Side-chain substitutions in a minibinder against the secreted protein Nis1

The target is the secreted protein Nis1 from Botryosphaeriaceae: MQFSTAVVASLLSISSMAAARITGITLPKQVATGSNFTAIVNTLPSIDIQSTADVSIAFGAAPAEYAIAKTLGTHLLAQKALGPELSNIQTNISVPLTVPADFQKGEAVITAALFSLSGSRYSGILDYFNVTITVADVTDASEFVSTSDAITVY

The starting design is a helical minibinder of 90 residues: DNIEPFQKGLTEEEKEMFKLIVLEAKKQSGENSIKFVAHLYRAGDISAKAGLGLIEYLKDKNKGSEFLVKLAEEKKEEIKKLAAIEAKNQ

The site combines the target's loop residues I49, Q50, S120, R121 and Y154 with its strand residues S123, I125 and T152. The binder meets it mainly through helix 2, from N32 to A43, while E86 on helix 4 reaches the target's R121. All structures and binding changes described here are computational predictions, not observations. Each round modifies the best design so far, and substitutions always refer to the binder.

Under G44R, the predicted affinity moves downward. G44, in the loop after helix 2, lies lightly against the target's S120 and R121, and the variant has no reliable pose. A bulky cation may fit poorly beside R121, or the loop may need glycine's flexibility.

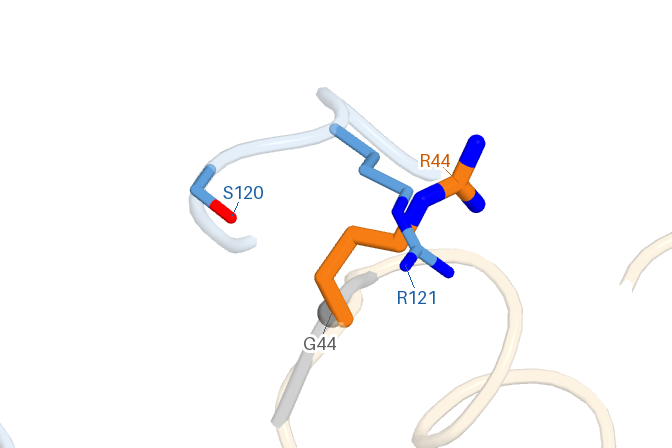
G44R overlaid on the earlier pose near target S120 and R121, with the old side chain gray, the new one orange and target residues blue. The close-ups each come from a single predicted structure, whose polar contacts are dashed; the description keeps to bonds found in a majority of the models.

In the second round, the L20R mutant looks like an improvement in the model. On helix 1, leucine has no lasting target contact, whereas the longer arginine grazes the target's I47 and I49. Binder E24 now rests on I49 and Q28 hydrogen-bonds to Y154, although R42 loses its bond to S123. The benefit may therefore be largely indirect. L20R is carried forward.

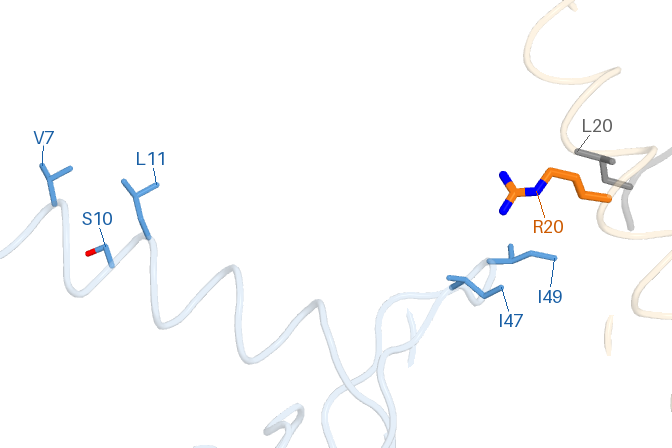
L20R with target V7, S10, L11, I47 and I49.

The form carrying H39Q, R42Q and E86D is predicted to grip the target less tightly. Q39 preserves the histidine's hydrogen bonds to the target's Q50 and S123 but no longer packs against them. Position 42 trades a backbone bond to R121 for a bond to S123, Y41 loses its own backbone bond, and D86 retains the salt bridge. No single substitution can be blamed.

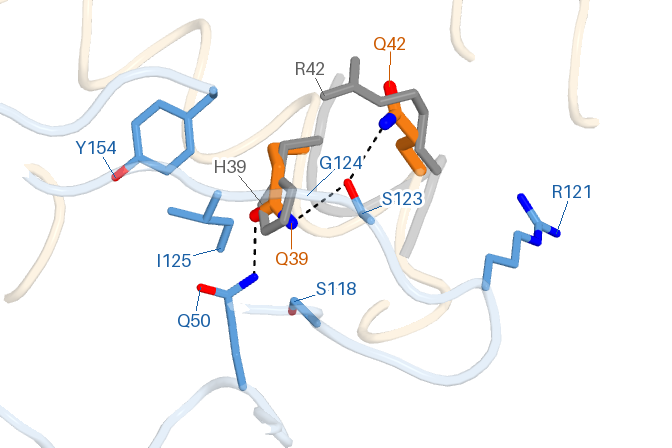
H39Q and R42Q with target residues including Q50, R121, S123, I125 and Y154.

With F67E in place, the modelled target is engaged about as well as by the best design so far. Neither side chain at this helix 4 position makes steady contact with the target, which probably explains the indifference. F67 is retained.

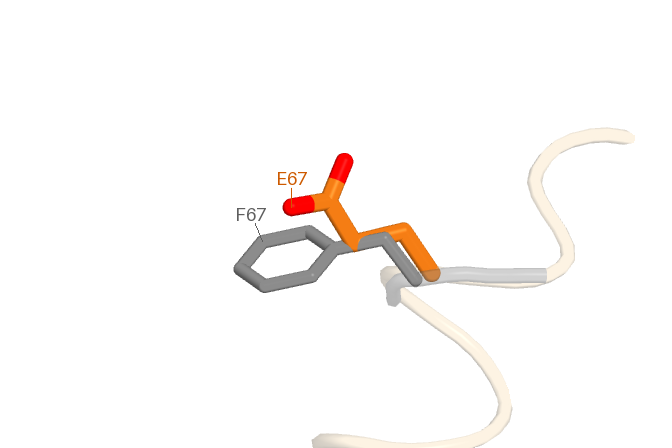
F67E, with no target residue close enough to draw.

Relative to the best design so far, K35E gives a poorer predicted binder. The helix 2 lysine lies against the target's Y154; glutamate hardly reaches it, and Q28 loses its bond there too. Y154 ends the chain as modelled, so both its ring and its terminal carboxylate may prefer a long cation to an acid.

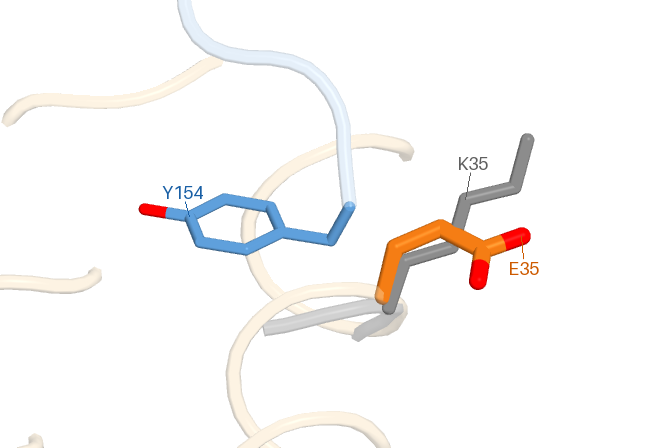
K35E beside target Y154, with the old binder overlaid on the new pose.

In predicted binding, the Q28L variant is impaired. The loop glutamine hydrogen-bonds to the target's Y154, which leucine cannot do with its side chain. Only a slight contact remains, and binder N32 also stops packing on the tyrosine, suggesting that the polar link helps hold this end of the interface.

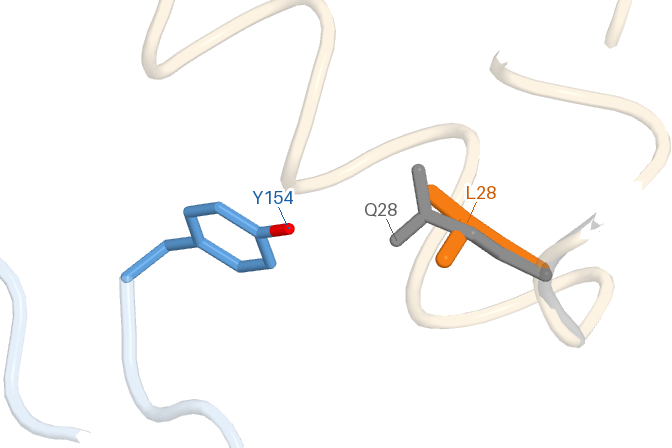
Q28L beside target Y154, with the old binder overlaid on the new pose.

Under Y41Q, the computed affinity falls. This helix 2 position bonds to the target's R121 through its backbone both before and after, and binder R42, D45 and L82 even gain contacts. The contacts do not explain the loss; the aromatic ring may support the binder's own fold.

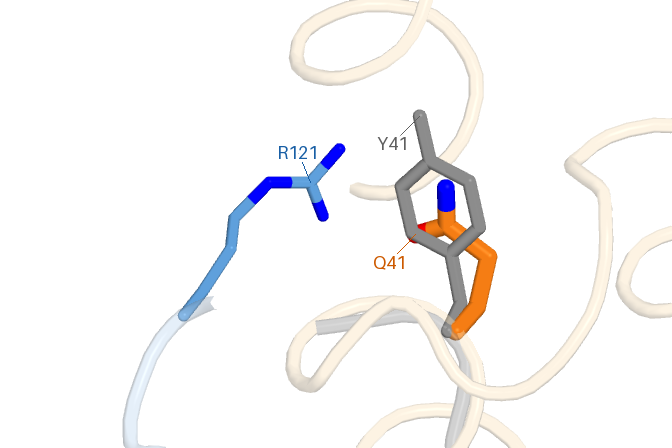
Y41Q beside target R121, with the old binder overlaid on the new pose.

The E86N mutant looks like a step backward in the prediction. Glutamate forms a salt bridge with the target's R121, while the shorter, neutral asparagine only brushes it. Loss of the charge pair is the likely cause.

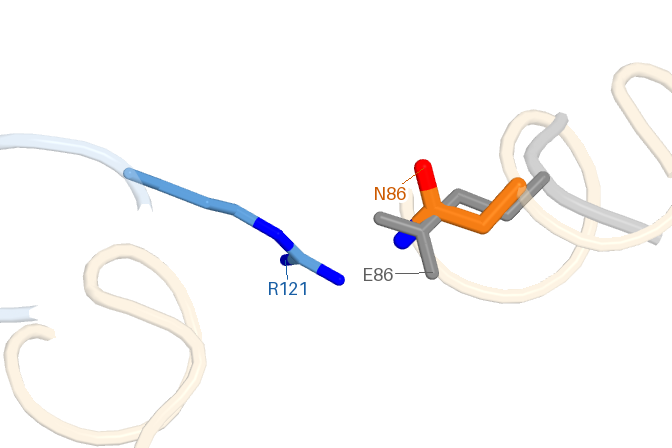
E86N beside target R121, with the old binder overlaid on the new pose.

The L40N form is expected to hold the target less tightly. L40 on helix 2 packs against the target's Q50, but asparagine scarcely meets it, and binder E24 leaves I49. Although Q50 is polar, its methylene groups seem better served by a hydrophobic neighbor.

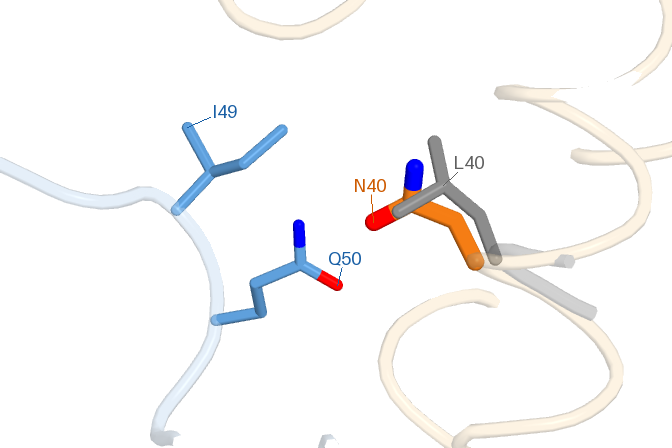
L40N with target I49 and Q50.

With E24Y, Q28Y and D45K together, predicted engagement is far worse. The original residues contact the target's I49, Y154 and Q50, respectively, and the variant has no dependable pose. Added aromatic bulk or the reversed charge could be responsible, but their effects cannot be separated.

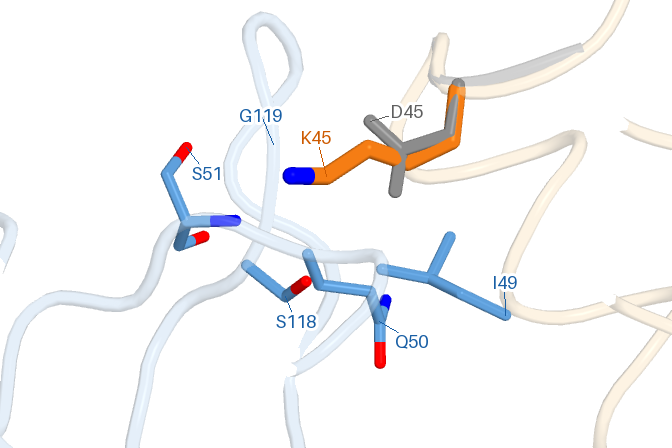
D45K overlaid on the earlier pose near target I49, Q50, S51, S118 and G119.

A43L makes the design a far poorer binder in the model. A43, near the end of helix 2, forms backbone-to-backbone hydrogen bonds with the target's S120 and R121. So close an approach probably leaves no room for leucine, and the variant's placement becomes uncertain.

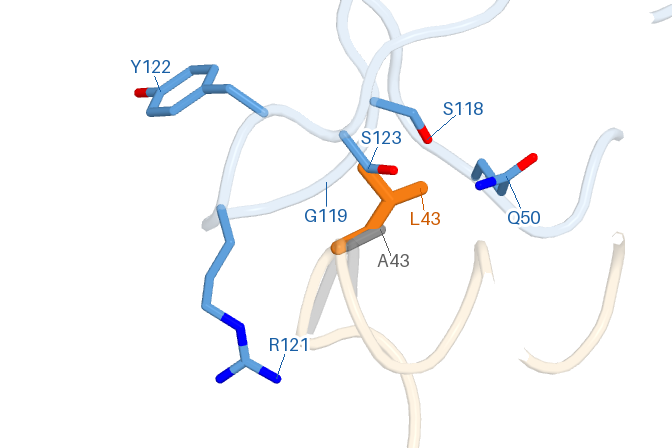
A43L overlaid on the earlier pose near target residues including S118, G119, R121 and S123.

The predicted binding of the H39D variant is severely impaired, and no trustworthy pose emerges. H39 hydrogen-bonds to the target's Q50 and S123 while packing against them, I125 and Y154. Aspartate is shorter, lacks the ring and would put a charge in this enclosed spot. Together with the earlier glutamine variant, this suggests that the ring's shape matters alongside its hydrogen bonding.

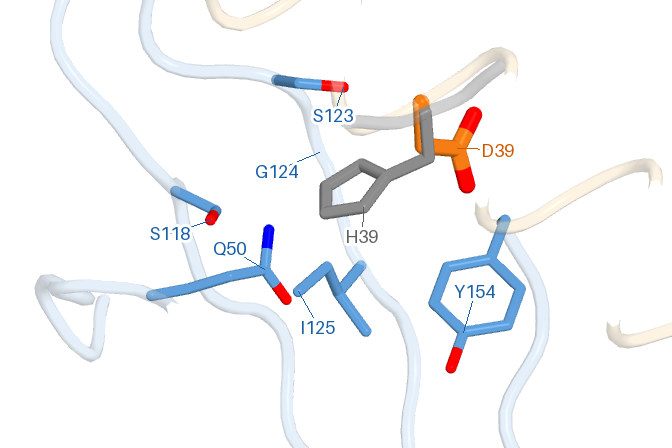
H39D overlaid on the earlier pose near target residues including Q50, S123, I125 and Y154.

Under D45A, the modelled affinity declines. The loop aspartate hydrogen-bonds to the target's Q50, whereas alanine only skims I49 and Q50. Binder E24 and L40 also lose packing, though R42 regains its bond to S123. A methyl group alone may be too little to support this edge of the site.

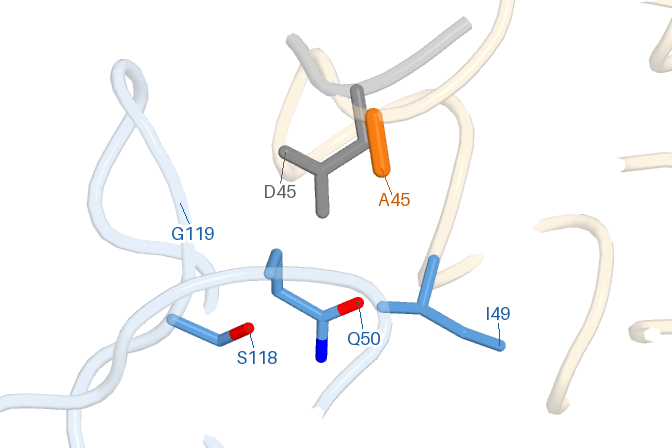
D45A with target I49, Q50, S118 and G119.

The E24D mutant also looks like a setback in the calculation. Glutamate on helix 1 rests against the target's I49, but aspartate, one methylene shorter, makes no stable contact. Binder Q28 and K35 lose their interactions with Y154 as well. Since the charge is unchanged, reach appears to matter.

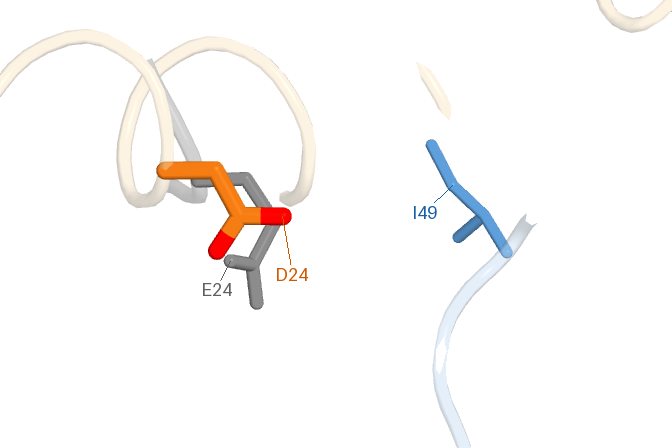
E24D with target I49.

The form combining G30P, D45T and D60E is predicted to grip the target more tightly. Positions 30 on helix 2 and 60 on helix 3 have no sustained target contact before or after. T45 gives up the bond to the target's Q50 and lightly touches I49 and G119, while binder R20 now packs on I49 and Q28 on Y154. The Q50 bond is thus dispensable in this combination. Proline may stiffen the start of helix 2, but no substitution can be credited individually. All three are carried forward.

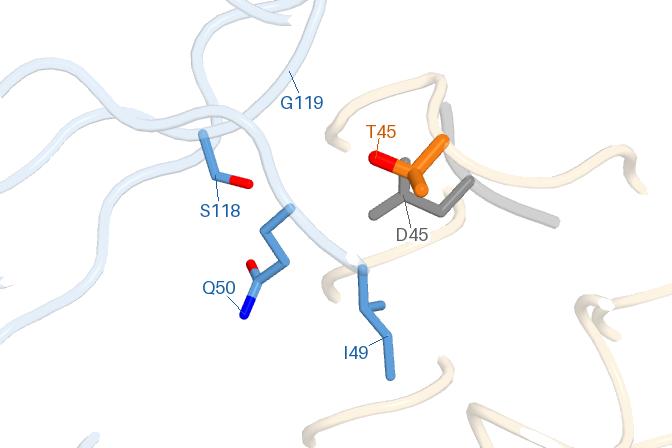
D45T with target I49, Q50, S118 and G119.

With I21T in place, the target is predicted to be engaged better than by the best design so far. The helix 1 isoleucine packs against the target's I49, and the smaller, more polar threonine makes only glancing contact. The contacts do not account for the gain, though relief of crowding is possible. I21T is kept.

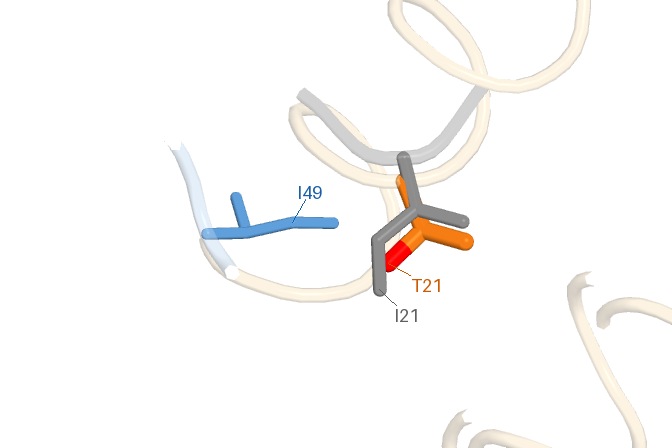
I21T with target I49.

R42M yields a much poorer predicted binder. R42 on helix 2 bonds through its backbone to the target's R121; methionine loses this bond and sits only loosely by R121 and S123, although binder H39 gains a bond to S118. Glutamine also lost the R121 bond, so arginine may help position the backbone.

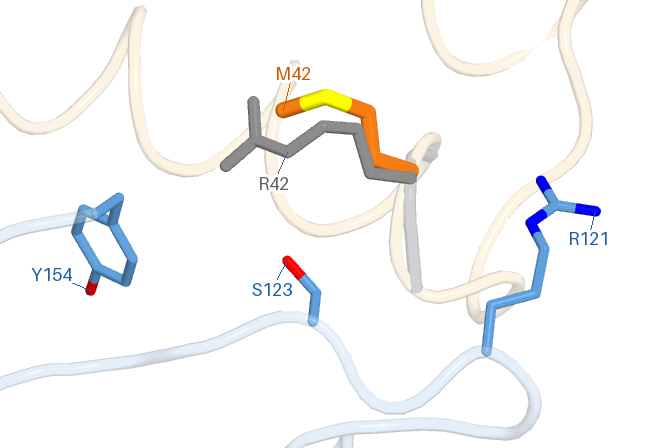
R42M with target R121, S123 and Y154.

In computed binding, the variant with M17L, F36W and E86A is greatly impaired. L17 on helix 1 still contacts the target's I49, and W36 on helix 2 still meets I49 and Y154, but A86 loses the R121 salt bridge. The pose shifts, and binder Q28 and N32 lose their bonds to Y154 and T152. The missing charge and the larger ring are both plausible causes, neither isolated here.

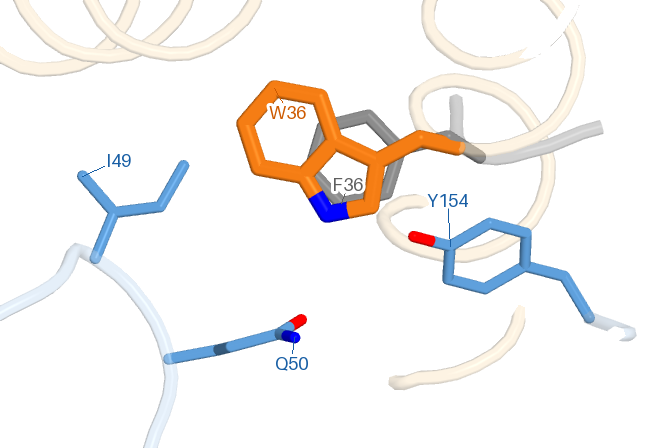
F36W with target I49, Q50 and Y154.

The best design overall carries L20R, I21T, G30P, D45T and D60E, and is predicted to bind far better than the start, with a confidently modelled interface: DNIEPFQKGLTEEEKEMFKRTVLEAKKQSPENSIKFVAHLYRAGTISAKAGLGLIEYLKEKNKGSEFLVKLAEEKKEEIKKLAAIEAKNQ

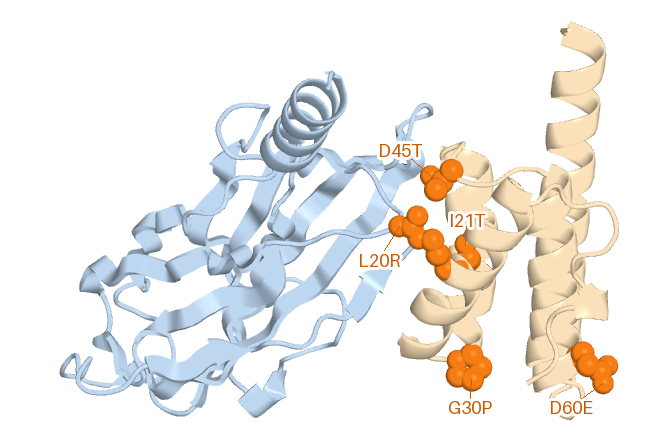
The final complex, with the target pale blue, the binder pale orange and side chains that differ from the start as orange spheres.

The predictions favor a binder whose helix 2 lies close against the target. At the center they favor histidine at 39, for both hydrogen bonding and packing, and hydrophobic L40 against the target's Q50. The backbone of binder residues 41 to 43 bonds to the target's S120–R121 loop, with tyrosine preferred at 41, arginine at 42 and small residues at 43 and 44. An acid at 86 pairs with R121.

On the flanks, the target's I49 is covered by binder M17, R20, E24, F36 and L40, with long side chains favored at 20 and 24 and threonine preferred to isoleucine at 21. Its Y154 is held by polar Q28, cationic K35, N32 and F36, with N32 also bonding to the backbone of T152. The predictions disfavor bulk at 43 or 44, acids at 35 or 39, shortening at 24, alanine at 45, and the loss of polarity at 28 or of charge at 42 or 86.